Side-chain replacements in a minibinder directed at an RloB domain-containing protein

The site on this RloB domain-containing protein from Bacillota posed a mixed chemical problem. Much of it consisted of loops, where nonpolar side chains lay among charged residues and exposed backbone. A binder had to cover the nonpolar patches while supplying partners for the polar groups beside them.

Target sequence: MGVQLIFAVETNKKCNSDWIYIKDTVEHFYAYERTQLKLSVVYLDGKGNYSSKKKQKEIDSLISQYRTTSKTNQSKVICCFDCDDYDSKQEDLKFLEDAEKFCKDKGYEFVWFCKDVEQVYIGKRVADMQKKKEAANFKAKKRIEEVIPENLTAVKYRVNKSNIMKVLDQCPGVVRKMK

Starting sequence of the 69-residue binder: SIEEFVRSKARLARQFGFASLYIRGARQLLDFAPGLSPGERERLFRRAERIFRRADAARRRREAREGRQ

Folding the sequences together gives this model.
């Protein structure tokens, strides 16, 4: 019996910066049985694609493939979004409200990074052309060790914060490590 | 807190399994919890362990009724 956690992230395979931070979070802060937990990623290639037929079919395929190895295998879908200018642009706030409702309706988990993933993990925004390099550097220097879990357990949108560990704490198949 | 951990993870264990992982998690959490005597740690651990084993048994009974392998 196993569980697959499927993370739907805004980026793509070529520039997978957000997945690097998310994967490091799981691997650094949580314990799990490697034979009973599978981590999978779906690259949305733009946050607006979260509900597209193509991406939903990709998610459904991952769920089905995991179940073929055992009928007791189960999957949890976790959609991850930047907050962007939710506090000053109505369209950004509307997007988050729509995405959260979609996740609720689908039984997906809703993860946010305020105002974006780099702000949360590095403490500053990063220009688009530097995002890949900064994420690679973050991983290579093991900067996840400097991240304070309290920044990742927020319940409402706040700059430099995320709810990712609030969500992960409730996911099957993982428990927080104690240092 | 250990109480929140047990409540949350017991619910997950009934639905998804992983009782052994949660039992180990409870041990670790109690080993690092401040303000507990060794006797309190052991008593709380045994209670958590019993709760997780019961959750796993309930899951196994449900899956047997549903015809799952």
């Amino acid at each position: 019996m196993g569980v697959q956690l499927i993370f739907a992230v805004e980026t793509n395979k070529k520039c997978n910066s957000d997945w690097i931070y998310i994967k490091d979070t799981v691997e650094h802060f949580y314990a799990y049985e490697r034979t009973q937990l599978k981590l999978s990623v779906v690259y949305l290639d733009g946050k607006g694609n979260y509900s597209s037929k193509k991406k939903q079919k990709e998610i459904d395929s991952l769920i089905s493939q995991y179940r073929t190895t055992s009928k007791t295998n189960q999957s949890k879908v976790i959609c991850c979004f930047d907050c962007d200018d939710y506090d000053s642009k109505q369209e950004d706030l509307k997007f988050l409200e729509d995405a959260e409702k979609f996740c609720k309706d689908k039984g997906y988990e809703f993860v946010w990074f305020c105002k974006d993933v780099e702000q949360v993990y590095i403490g500053k925004r990063v220009a688009d052309m530097q995002k890949k390099k900064e994420a690679a550097n973050f991983k290579a220097k093991k900067r996840i060790e400097e991240v304070i879990p309290e920044n990742l357990t927020a319940v409402k949108y706040r700059v430099n914060k995320s709810n990712i560990m609030k969500v992960l704490d409730q996911c099957p198949g993982v428990v927080r490590k104690m240092k | 807190s250990i109480e929140e951990f047990v409540r949350s993870k017991a619910r997950l264990a009934r639905q998804f399994g992983f009782a052994s992982l949660y039992i180990r998690g409870a041990r670790q959490l109690l080993d690092f919890a401040p303000g507990l005597s060794p006797g309190e740690r052991e008593r709380l651990f045994r209670r958590a362990e019993r709760i997780f084993r019961r959750a796993d048994a309930a899951r196994r009974r449900r899956e047997a009724r549903e015809g799952r392998q």

All structures were computed, and each effect on binding was a prediction drawn from the modelled interface rather than a measurement. Every design was made from, and compared with, the best one so far, here called the working design. Replacements always refer to the binder.

1. When Q28R and E63R were put into the binder, predicted affinity fell. In helix 2, Q28 had packed against target M178 and hydrogen-bonded to its backbone, whereas arginine only grazed it. Position 63, in helix 3, remained marginal to target T72. The lost contacts at 28 were the likelier cause, although the replacements were not separated.

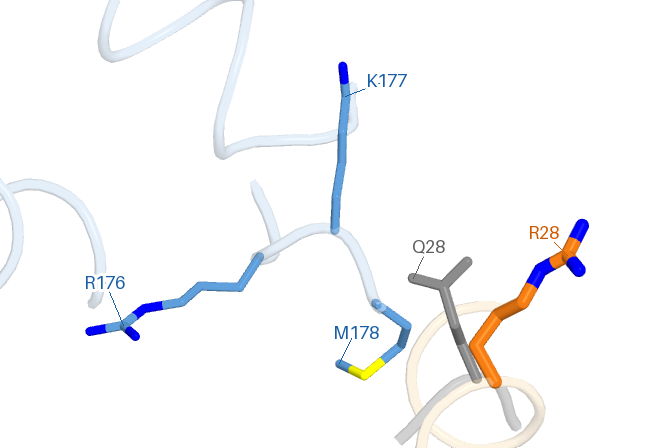
Q28R near target R176, K177 and M178, with the old side chain gray, the new one orange and target residues blue. Throughout, dashed lines are the polar contacts of just the one model drawn; the text counts only contacts that most of the models share.

2. For L12A with R24K, the prediction was lower affinity. L12, in helix 1, had rested on target P172, which alanine scarcely reached. Lysine preserved the salt bridge from helix 2 to target E33, so the loss of nonpolar cover over the proline seemed the more probable explanation.

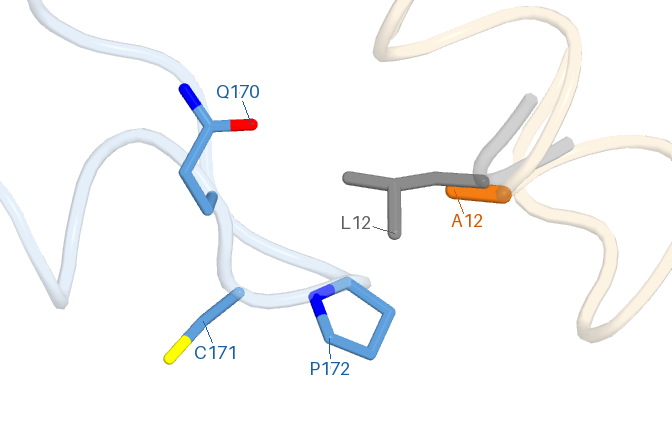
L12A beside target Q170, C171 and P172.

3. With the working design as the baseline, F18W and F32Y sharply lowered predicted affinity. F18, in the loop after helix 1, had lain against target G2, V3, Q36 and G173, and F32, in helix 2, against target M178 and K179. The variant could not be placed with confidence. Tryptophan may have been too bulky, but the added tyrosine hydroxyl could not be excluded as a cause.

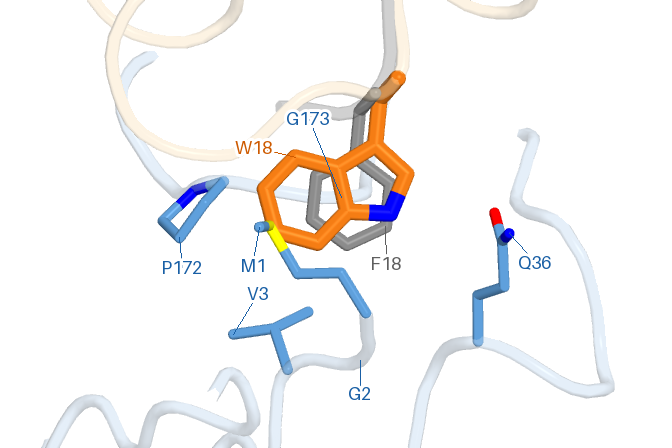
F18W with target M1, G2, V3, Q36, P172 and G173.

4. Where L21I was made, predicted affinity slipped. In helix 2, leucine had fitted against target Y32, G173, V174 and V175. Isoleucine gave up target V174 and reached A31 instead. Since the two side chains are equal in size, the result suggested that branching close to the backbone suited this surface less well.

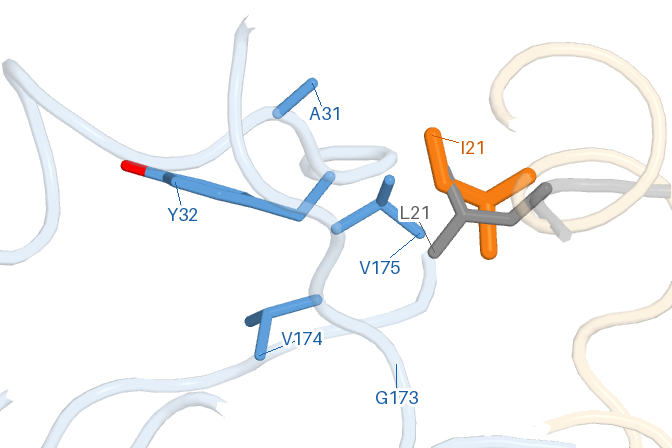
L21I among target A31, Y32, G173, V174 and V175.

5. The variant carrying K9F and F18Q showed a large loss in computed affinity. K9, in helix 1, had hydrogen-bonded to the backbone of target D169 and V174, which a phenylalanine side chain cannot do. Glutamine, meanwhile, put a polar amide where a ring had covered target V3. No reliable binding pose emerged, and either change might have been responsible.

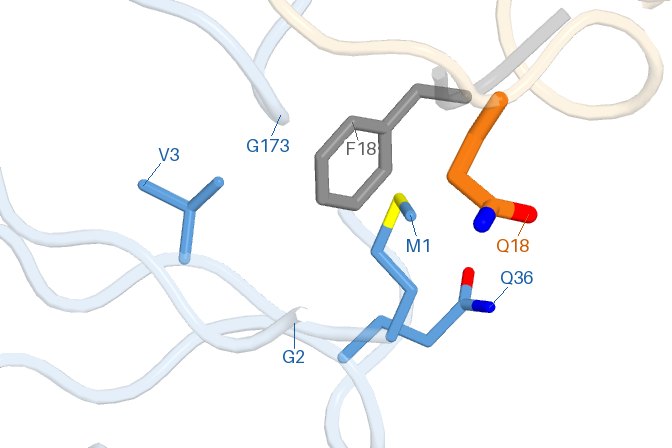
F18Q, laid onto the earlier design's pose, near target M1, G2, V3, Q36 and G173.

6. When F5S and F18M were introduced, modelled affinity fell. Methionine retained the target partners of F18, but serine made no lasting contact where F5, in helix 1, had covered target V175. Uncovering that valine was a plausible cause, though a cost from the flexible methionine remained possible.

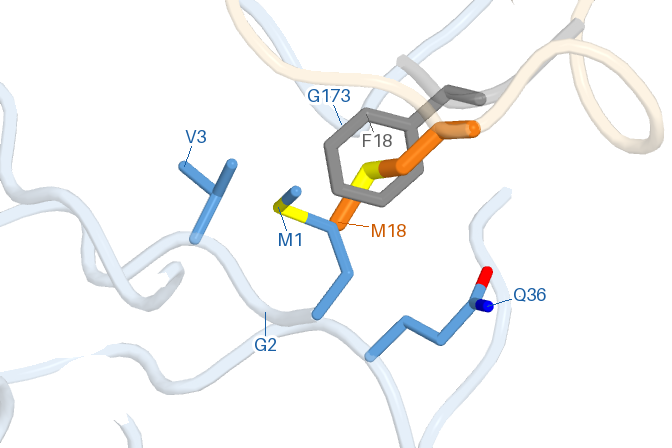
F18M against target M1, G2, V3, Q36 and G173.

7. For G17K with L21F, the prediction was much lower affinity. G17 had only brushed target M1, but glycine permits loop conformations that lysine disfavors, and phenylalanine may have crowded the space leucine filled beside target G173 to V175. Without a trustworthy model of the complex, neither explanation could be checked.

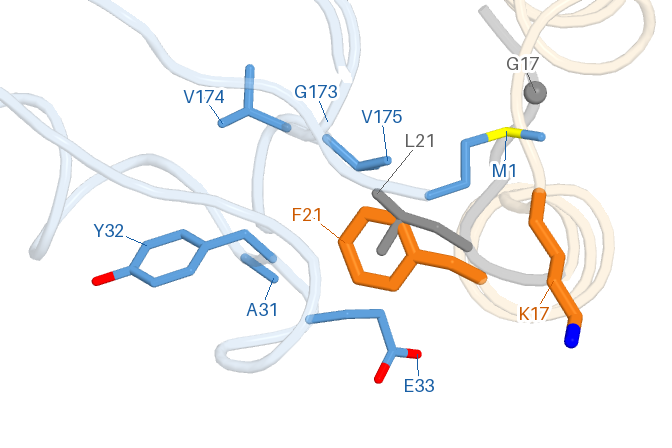
L21F and G17K with target M1, A31, Y32, E33 and G173 to V175.

8. Relative to the working design, Q28M and F32R lowered predicted affinity. Methionine kept the packing against target M178 but lost the backbone hydrogen bond. R32 supplied such a bond instead and still lay against target M178 and K179. With so much preserved, the contacts did not readily explain the decline.

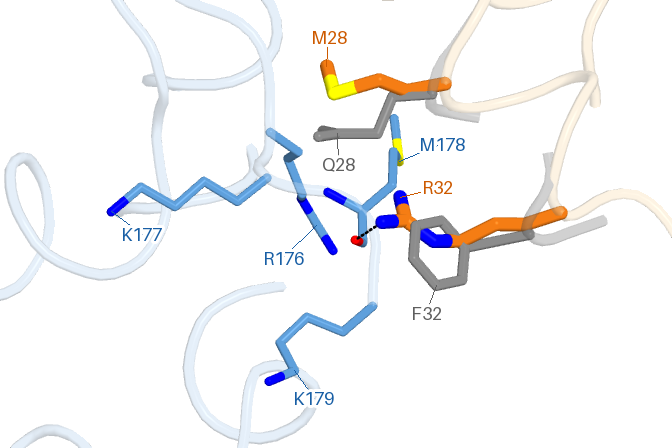
F32R and Q28M beside target R176 to K179.

9. Where L29R was made, predicted affinity climbed. From helix 2, leucine had hardly reached target M178. Arginine packed against it and hydrogen-bonded to the backbone of target R176, while Q28 ceased to pack on the methionine. A long aliphatic stem ending in hydrogen-bond donors apparently served both needs of this loop. L29R entered the working design.

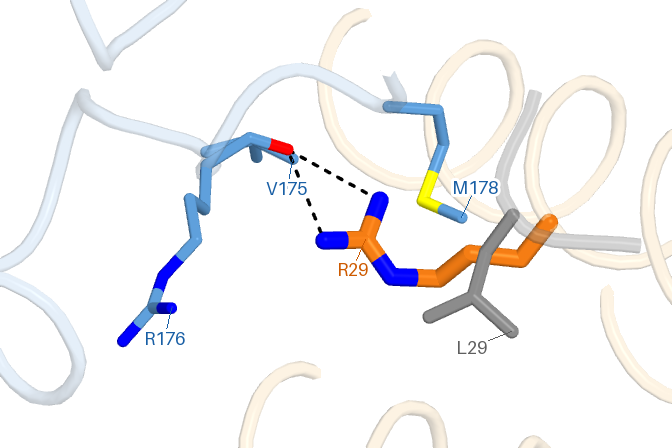
L29R with target V175, R176 and M178.

10. The variant carrying R29K and R59S showed a large loss in computed affinity. Lysine lost the bond to target R176 and only skimmed M178, although binder Q28 renewed its contacts there. Position 59, in helix 3, stayed marginal to target M1. Positive charge alone thus seemed insufficient at 29, though R59S may have contributed.

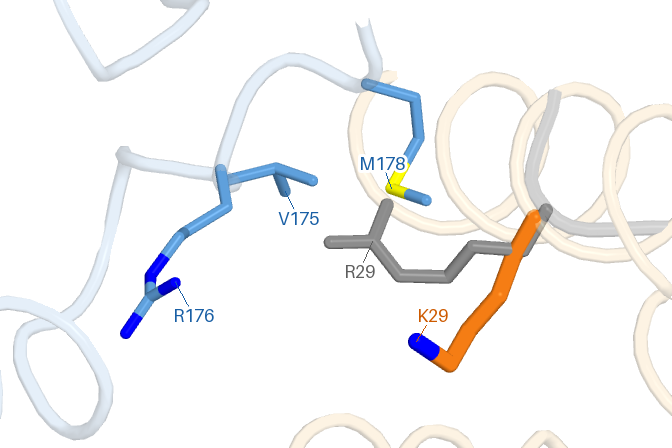
R29K with target V175, R176 and M178.

11. When F16Y and F18L were put in, predicted affinity rose. In helix 1, tyrosine kept the contacts with target Q74 and P172 and added V3. The smaller L18 held target V3 and Q36 while releasing G2 and G173. Binder L12 also packed on target P172, and binder R24 on target E33. The pair may have shared the surface around the valine better, and both were carried forward.

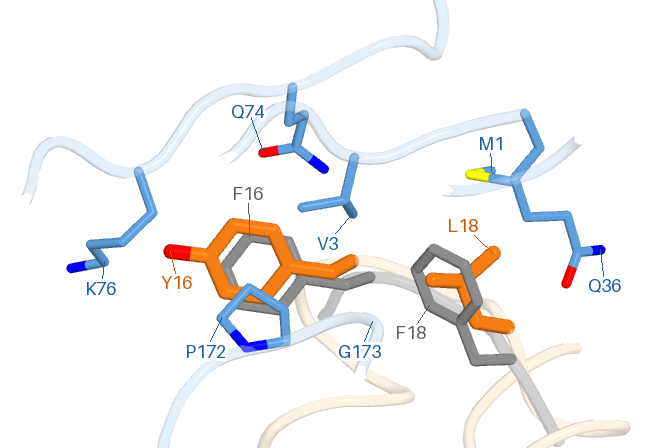
F18L and F16Y near target M1, V3, Q36, Q74, K76, P172 and G173.

12. For L21I in this new background, the prediction was lower affinity. Isoleucine kept target V175 but exchanged G173 and V174 for A31 and Y32, and binder R24 stopped packing on target E33. A new hydrogen bond from binder S20 to target Q36 evidently did not compensate. As in design 4, contact with target V174 was lost, reinforcing the inference that shape mattered here.

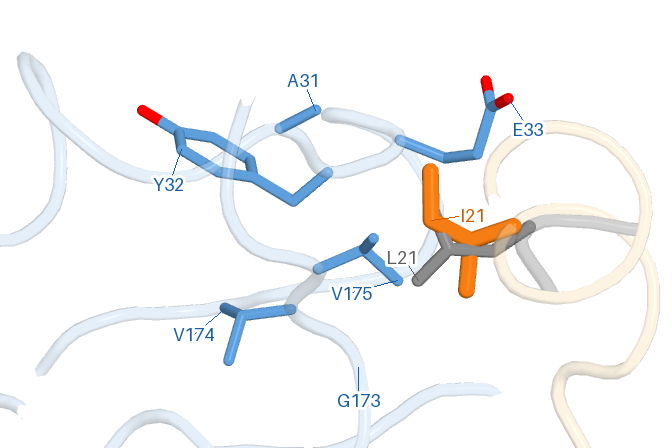
L21I among target A31, Y32, E33 and G173 to V175.

13. Against the working design, L21E and R29K greatly lowered predicted affinity. Glutamate brought a charge to the nonpolar patch at target V174 and V175, and lysine replaced the arginine that had bonded to target R176. No dependable pose was obtained. R29K had also accompanied a large loss in design 10, so the glutamate could not be blamed alone.

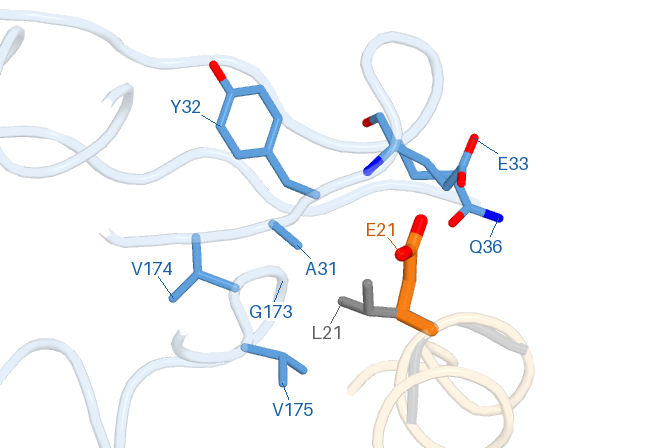
L21E, laid onto the earlier design's pose, near target A31, Y32, E33, Q36 and G173 to V175.

14. Where S8T and E63L were made, modelled affinity climbed. In helix 1, threonine packed against target Q170, to which serine had hydrogen-bonded, and binder R11 took over the bonding role. L63 settled against target T72, which glutamate had barely reached. Binder K9 gained bonds to the backbone of target C171 and V174, while binder R59 lost its packing on target M1. Added nonpolar contact without stranding the glutamine may have explained the gain, and both replacements were kept.

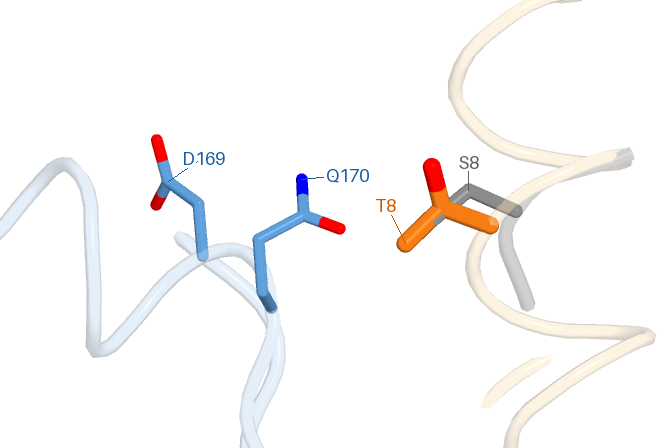
S8T beside target D169 and Q170.

15. The variant carrying F32W and R68K showed essentially no change in computed affinity. Tryptophan lay on target M178 as phenylalanine had, suggesting room for a larger ring but no evident benefit. In the terminal loop, K68 lost the faint contact of arginine with target K71, and the bond from binder K9 to target C171 also disappeared. The working design was left unchanged.

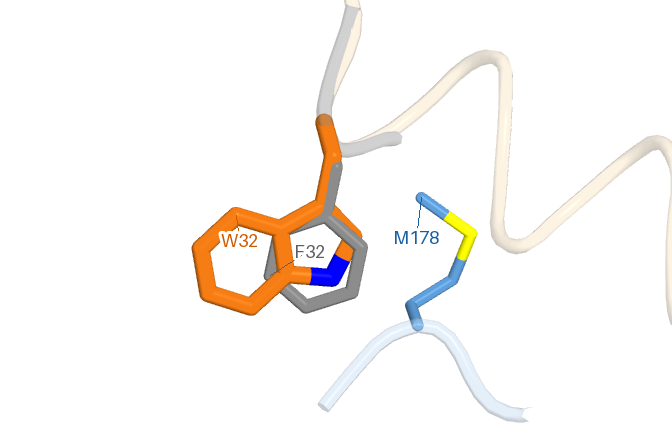
F32W against target M178.

16. When Q15E and S20D were introduced, predicted affinity rose. Position 15, in helix 1, kept its backbone hydrogen bond to target Q74. In helix 2, D20 made no persistent contact where serine had grazed target Q36, and binder K9 lost its bond to target C171. These contacts did not explain the gain, which might have reflected charge balance or helix stability. Both replacements were retained.

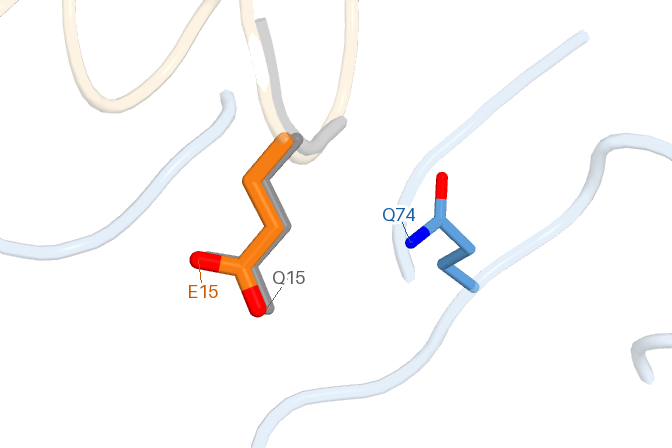
Q15E beside target Q74.

Design 16 was the best overall, combining S8T, Q15E, F16Y, F18L, S20D, L29R and E63L. Its interface was modelled with confidence, and its predicted binding was far better than that of the starting design.

Final sequence: SIEEFVRTKARLAREYGLADLYIRGARQRLDFAPGLSPGERERLFRRAERIFRRADAARRRRLAREGRQ

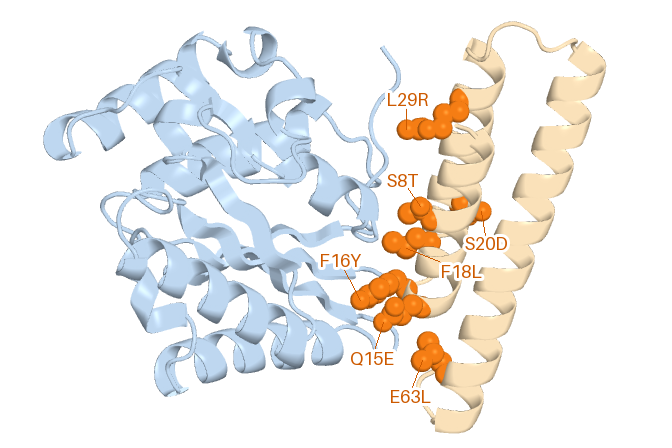
The final complex, with the target pale blue, the binder pale orange and side chains differing from the start as orange spheres.

Taken together, the predictions favored close nonpolar cover of the target loop from P172 to V175, provided by binder F5, L12, Y16 and L21, with L18 against target V3 and Q36. Around this core, binder K9, Y22 and R29 donated hydrogen bonds to the target backbone, and binder R24 paired with target E33. At the margins, the favored design placed T8 and R11 at target Q170, an aromatic residue 32 on target M178, and R59 and L63 at target T72.

The best-supported preferences, each tested alone, were leucine over isoleucine at 21 and arginine over leucine at 29. On the less certain evidence of paired replacements, the predictions disfavored small residues at 5 and 12, phenylalanine at 9, tryptophan or glutamine at 18, an aromatic or acidic residue at 21, and lysine at 29.